Substitutions in a minibinder against a Flavobacteriales phosphohistidine phosphatase

The target is phosphohistidine phosphatase from a Flavobacteriales bacterium.

Target sequence: MKTIYLIRHAKSSWDNPALSDFNRTLNARGRLNAPFMGKKMVEENATIDCFIGSPAKRTTETSFLICSELNYDLEKIIFDNRIYEASLVDLIKVVNEIPNQLNSVAIVGHNPAINQLFNYLTDDDLQHFPTCGIGKIELEIDQWSEIIKGIGRKIFFIYPKMF

Starting binder: MLSEEDKKKAKKLAKPIKKFFKQYLALSNSSPEQAKKDFIELLKYYLAYKYGPKSELGKAILKEFKKLIQ

Predicted starting complex, target first:
């Protein structure tokens, strides 16, 4: 049994046009929503062996704030550049390469790929994966390389506006 | 009023954060000065949420981290 948490970065700012997309930061709402959703993960008894995230500023900020609530040591966050501007195929490859001793992993990424991976694993047709949304999926697999379309069971899908 | 135990703990906890900062810096495409400022801001938020906004240990960890990356 493996568990994956798919997390879209919190709401970002478009206010500074001099910043590249990679360097866009969270806005004020995003900085409030990320730790709020971290608390919701605690309420759901989330235990996460590893956070793997895009190194973009908005995903990094989201990861820091969620980790602070989960009592997850921030220095244990893994950055994977393939998650930035990923296709679905790129994200599947990232998941396939997760060390098998890790049983519970969070992926912090971007749309559309994070939405596509959620639908791929659960055979769902989610139309919109909101910023700072969190989907928890249980996978009846022994190895991360065993993921296939529809293998996952959606345990929950939560997002800030829902509360 | 930071205890000597807390000062020692802060020094111990700051070292892995420095190693992580080096990885963060290598992946950033901002200037090194801007990446440092951004990381310190994020670290302040992280420590405030983890230890409490008034935590002497959180403040000490930040201080030791800043010394290590000067």
């Amino acid at each position: 049994m493996k568990t994956i948490y798919l997390i879209r970065h919190a709401k970002s700012s478009w206010d500074n046009p001099a910043l590249s997309d990679f360097n866009r930061t969270l806005n004020a709402r995003g900085r409030l929503n990320a730790p709020f959703m971290g608390k919701k993960m605690v309420e759901e008894n989330a235990t996460i062996d590893c956070f793997i995230g895009s190194p973009a500023k908005r995903t990094t900020e989201t990861s820091f704030l969620i980790c602070s609530e989960l009592n997850y040591d921030l220095e244990k966050i893994i950055f994977d550049n393939r998650i930035y501007e990923a296709s679905l195929v790129d994200l599947i490859k990232v998941v396939n390469e997760i060390p098998n001793q890790l049983n519970s992993v969070a992926i912090v990424g971007h749309n559309p790929a994070i939405n596509q991976l959620f639908n791929y694993l659960t055979d769902d047709d989610l139309q919109h994966f909101p910023t700072c949304g969190i989907g928890k999926i249980e996978l009846e697999i022994d190895q991360w390389s065993e993921i296939i379309k529809g293998i996952g069971r959606k345990i929950f899908f939560i997002y800030p506006k829902m509360f | 009023m930071l205890s000597e135990e807390d000062k020692k703990k802060a020094k111990k906890l700051a070292k892995p954060i420095k190693k992580f900062f080096k990885q963060y810096l290598a992946l950033s495409n901002s200037s090194p000065e801007q990446a440092k400022k951004d990381f310190i801001e994020l670290l302040k938020y992280y420590l405030a949420y983890k230890y409490g906004p008034k935590s002497e240990l959180g403040k000490a960890i930040l201080k030791e981290f800043k010394k290590l990356i000067q």

All structures and binding effects here come from computational prediction, and none has been measured.

The first step, Y49F, is predicted to improve binding by a large margin. In the binder's second helix, Y49 lies against the target's P35 and L65, whereas F49 lies against P35 and L32. These neighbors are nonpolar, so the ring may sit more comfortably without its hydroxyl. The first helix also adjusts, with binder K19 gaining a salt bridge to target E75. This design becomes the parent, on which the next substitution is made.

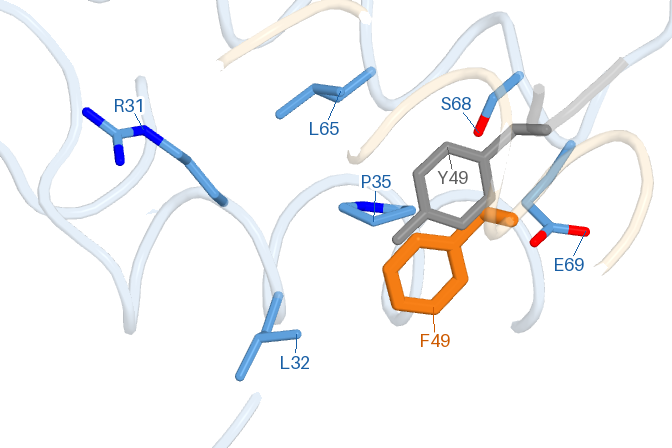
Y49F, with the old side chain in gray, the new one in orange and target residues, including L32, P35 and L65, in blue. Throughout, dashed lines are the polar contacts of just the one model drawn; the text counts only contacts that most of the models share.

Under Y45T, the predicted affinity moves downward. Y45, also in the second helix, rests on the target's R31 and L32, while threonine only grazes L65. The binder shifts and loses its new salt bridge to target E75. A short, branched side chain seems unable to cover the surface that the ring does, and Y45 stays.

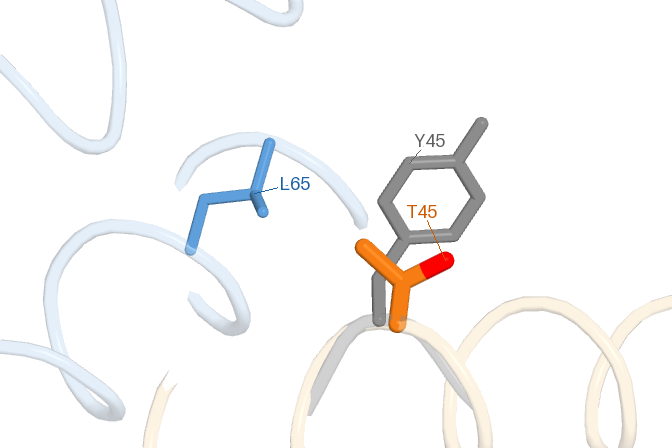
Y45T near target L65, with the old binder overlaid on the new pose.

Given N29G, the model would expect essentially unaltered binding. This residue sits in the loop between the binder's helices and hydrogen bonds to target N23 through its backbone. Glycine does the same, which likely explains why the side chain is dispensable. The parent is kept.

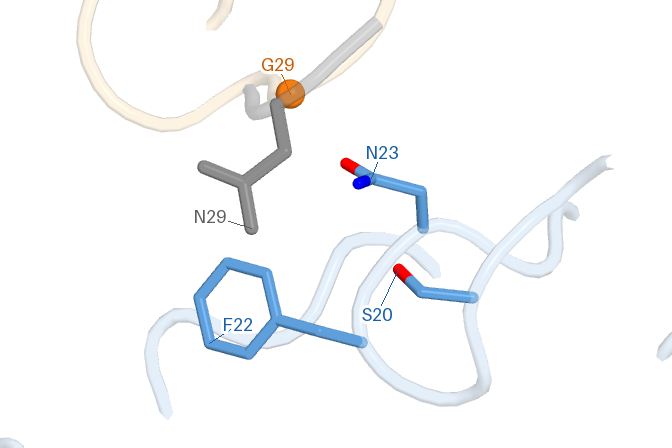
N29G beside target S20, F22 and N23.

L42Y is predicted to impair binding severely. From the second helix, L42 nestles against the target's E61, F64 and L65. Tyrosine keeps E61 and F64 but loses L65, and binder Y24 loses its hydrogen bond to target E61. The larger ring may fit this spot poorly and disturb its neighbor. Leucine is retained.

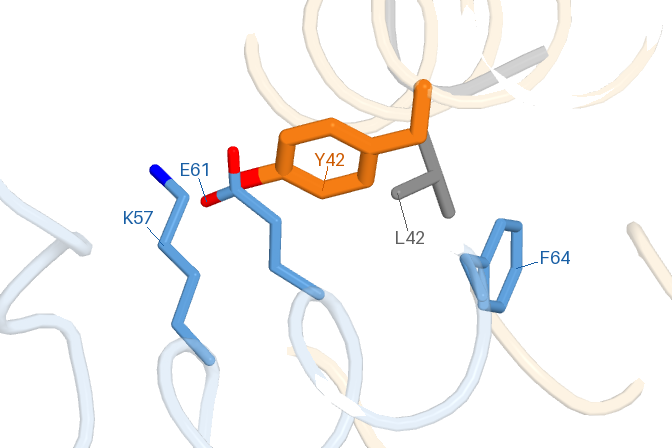
L42Y with target K57, E61 and F64, the old binder overlaid on the new pose.

Under Y24K, the computed affinity falls steeply. Y24, in the first helix, leans on the target's K57 and E61 and hydrogen bonds to E61. Lysine might look like a partner for that glutamate, but it turns to T60, F79 and the backbone of P55 instead. Binder S28 also loses its hydrogen bond to target K57. The new contacts apparently cannot replace a ring with a well-placed hydroxyl, so Y24 remains.

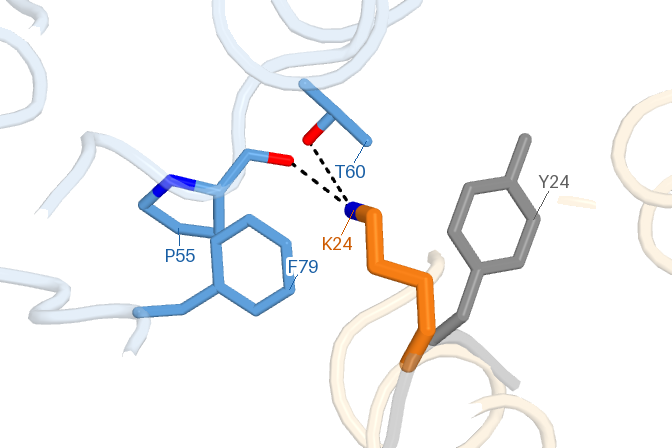
Y24K with target P55, T60 and F79, the old binder overlaid on the new pose.

Given L27M, the model would expect greatly diminished binding. L27, late in the first helix, touches the target's P55 and F79. Methionine keeps both and adds N81, so the local contacts do not explain the drop. There are losses farther away, including binder Y45 on target L32 and binder Y46 on target F64, but their role is uncertain. The substitution is dropped.

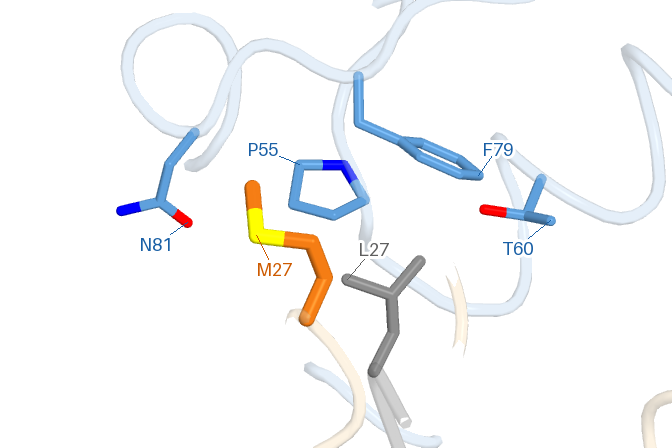
L27M among target P55, T60, F79 and N81.

L27R is expected to make little difference to binding. Arginine keeps target F79 and lets go of P55, while binder F20 and Q23 slip off F79. The position evidently can take a charged residue, though the contacts do not show why arginine fares so much better than methionine. The parent keeps L27.

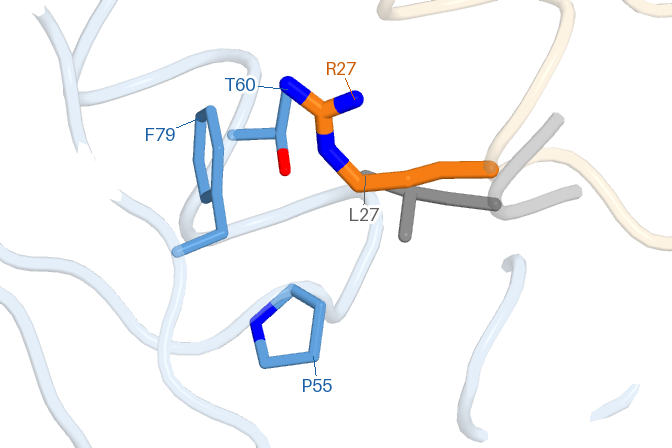
L27R near target P55, T60 and F79.

Under F20L, the modelled affinity drops sharply. F20, in the first helix, sits in a largely hydrophobic patch made of the target's T60, F64, L74, I77 and F79. Leucine reaches all but T60, yet the binder shifts and the salt bridge from its K19 to target E75 breaks. Hydrophobicity alone seems insufficient, and the ring's size and flat shape may be what seats the helix. F20 stays.

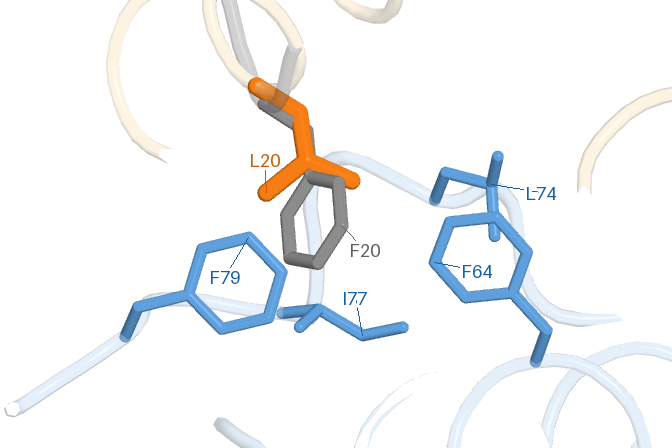
F20L with target F64, L74, I77 and F79, the old binder overlaid on the new pose.

Given F20E, the model would expect far weaker binding. It can no longer place the binder with confidence, so there are no new contacts to interpret. Glutamate would remove the ring and push a charge into the same greasy patch, which is plausibly very costly. The parent is unchanged.

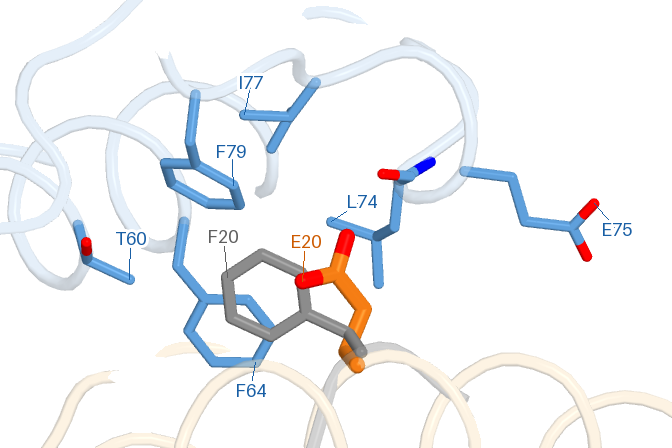
F20E overlaid on the parent's pose, with target T60, F64, L74, E75, I77 and F79.

F49R is predicted to weaken binding a great deal. Arginine leaves the target's L32 and P35 for S68 and E69, and the binder shifts. It forms a salt bridge with E69 but also comes close to the target's positively charged K39. Lost nonpolar packing and charge repulsion together likely outweigh the new ion pair, and F49 is kept.

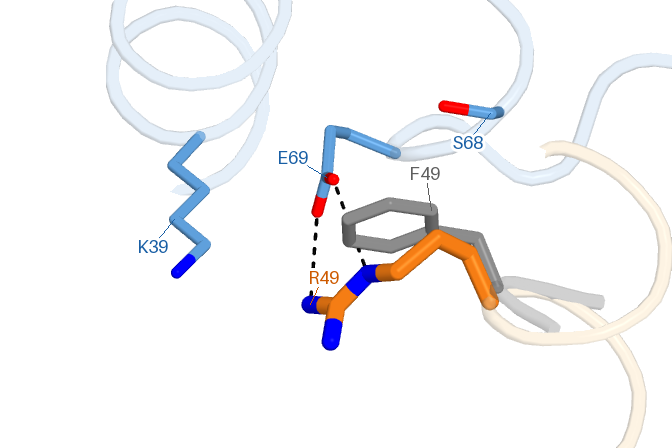
F49R with target K39, S68 and E69, the old binder overlaid on the new pose.

Under L42D, the predicted affinity plunges. No reliable binding arrangement emerges. Aspartate would take away leucine's packing on the target's F64 and L65 and put a negative charge beside its E61. Together with the tyrosine result, this suggests that the site wants a medium-sized hydrophobic residue, so L42 stays.

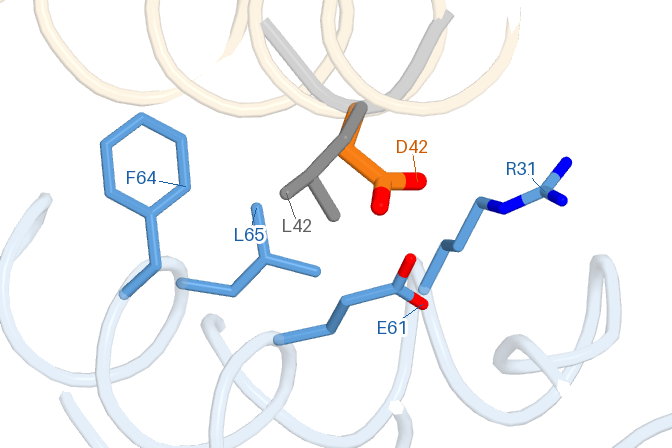
L42D overlaid on the parent's pose, with target R31, E61, F64 and L65.

Given F49L, the model would expect much poorer binding. Leucine holds on to target P35 but not L32, and binder Y45 and K50 lose their contacts with target L32 and S68, respectively. Across the variants at position 49, the best fit appears to be a side chain that is both aromatic and wholly nonpolar. Phenylalanine remains.

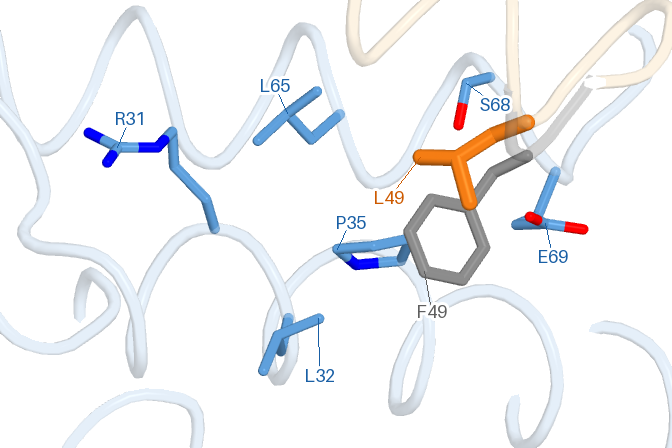
F49L near target residues including L32, P35 and L65.

Y46R is predicted to improve binding. In the second helix, Y46 lies on the target's F64, S68 and L74. Arginine keeps F64 and S68, exchanges L74 for L65 and forms a salt bridge with E69. The gain plausibly comes from pairing that charge while the long aliphatic stem continues to pack. Elsewhere, binder Y24, Q34 and Y45 pick up target T60, L19 and A28, respectively, although binder F49 leaves target L32. This design, carrying Y49F and Y46R, becomes the parent.

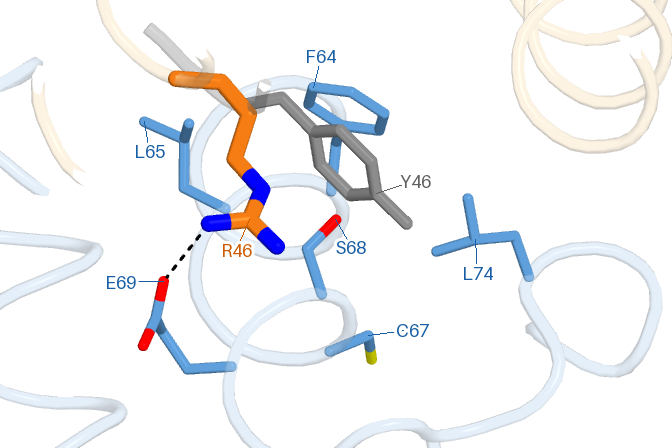
Y46R among target F64, L65, C67, S68, E69 and L74.

Under Q23R, the computed affinity hardly moves. Binder Q23, in the first helix, touches target F79. Arginine keeps that contact and adds hydrogen bonds to the target backbone at L74, E75 and I77. However, binder K19 loses its salt bridge to E75 and binder F20 loses I77, so gains and losses may cancel. Q23 is retained.

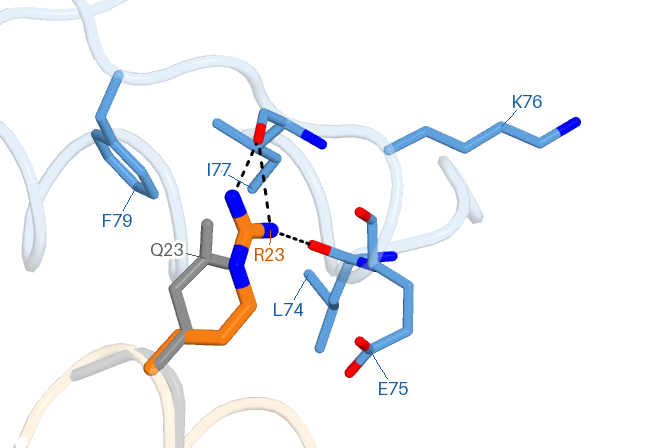
Q23R beside target L74, E75, K76, I77 and F79.

Given S30T, the model would expect about the same binding. In the binder's loop, S30 only brushes the target's N23 and K57. Threonine settles against N23, but this peripheral contact seems to add little, and the parent stands.

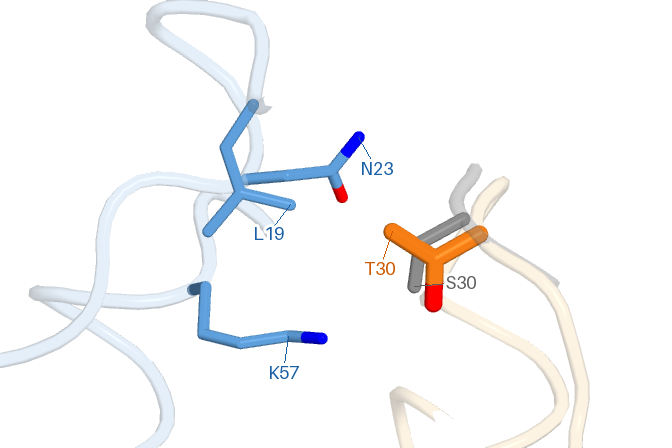
S30T near target L19, N23 and K57.

F39L is expected to impair binding heavily. F39, in the binder's second helix, meets target F64, whereas leucine has no consistent contact with the target. Binder F20 also loses target I77, but that happens with Q23R and S30T too. The likelier cause is the lost ring-to-ring packing, so F39 stays.

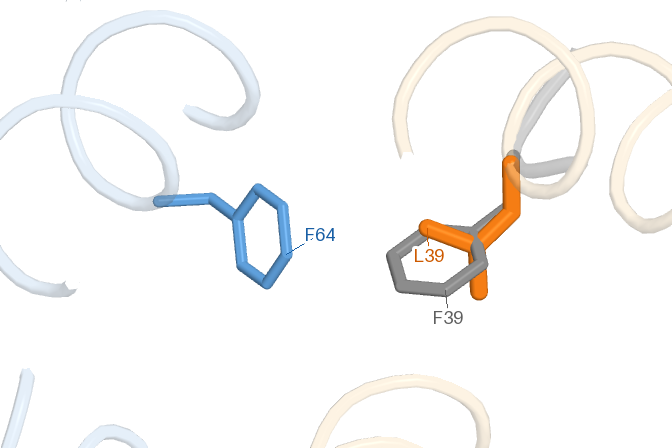
F39L opposite target F64.

Under Y24D, the expected affinity declines drastically. In this parent, Y24 covers the target's K57, T60 and E61 and hydrogen bonds to E61. With aspartate, the model finds no convincing placement for the binder. The short acid would lack the ring's reach and could repel E61. Neither charge tried here replaces tyrosine, which is kept.

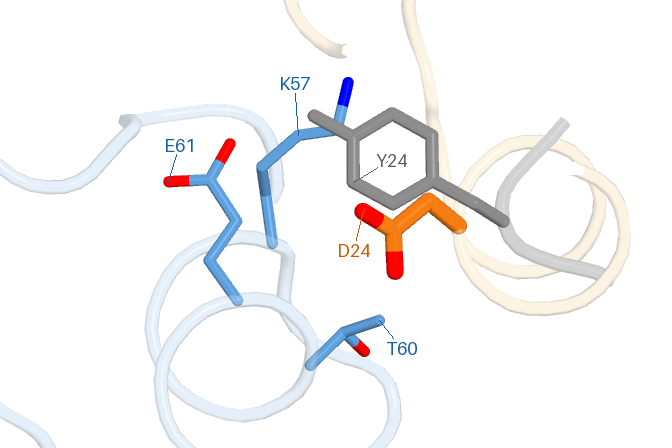
Y24D overlaid on the parent's pose, with target K57, T60 and E61.

Given N29G, now on the parent containing R46, the model would expect binding to stay much as it is. Glycine gives up asparagine's contact with target F22 but preserves the backbone hydrogen bond to target N23. The side chain again seems to matter little, and the substitution is not carried forward.

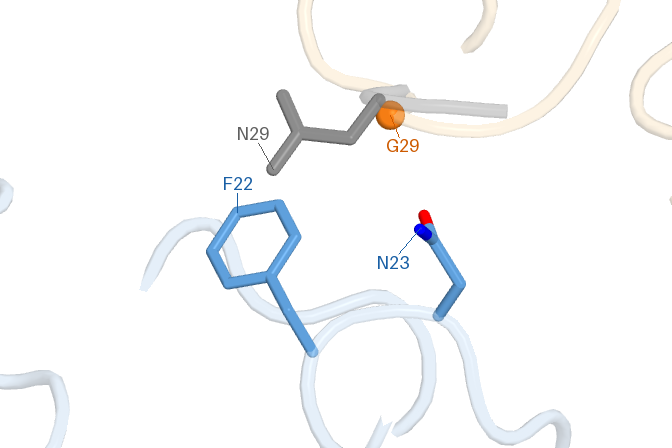
N29G beside target F22 and N23.

The best design overall carries Y49F and Y46R. It is predicted to bind far better than the starting binder, with a confidently modelled interface.

Final binder: MLSEEDKKKAKKLAKPIKKFFKQYLALSNSSPEQAKKDFIELLKYRLAFKYGPKSELGKAILKEFKKLIQ

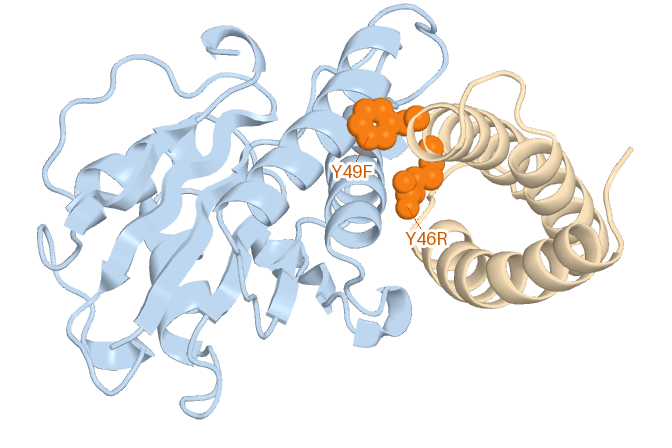
The final complex, with the target in pale blue, the binder in pale orange and the substituted side chains F49 and R46 as orange spheres.

For this target, the predictions favor well-fitted hydrophobic packing around its F64. The binder supplies it with F20, which also covers target L74, I77 and F79, with F39, and with the more compact L42, which reaches target L65. Tyrosine is favored at binder position 24, where it hydrogen bonds to target E61, and at 45, where it lies over target A28, R31 and L32. Position 49 does best with phenylalanine against target P35. Arginine is favored at 46, where it can reach target E69 while still packing on F64 and L65.

The predictions argue against swapping the phenylalanines at binder positions 20, 39 and 49 for leucine, shortening 45 to threonine, enlarging 42 to tyrosine, or using methionine at 27. They also disfavor the charges tried at 20, 24, 42 and 49, even where a salt bridge forms. Arginine at 23 or 27, glycine at 29 and threonine at 30 are tolerated, but offer no clear predicted gain.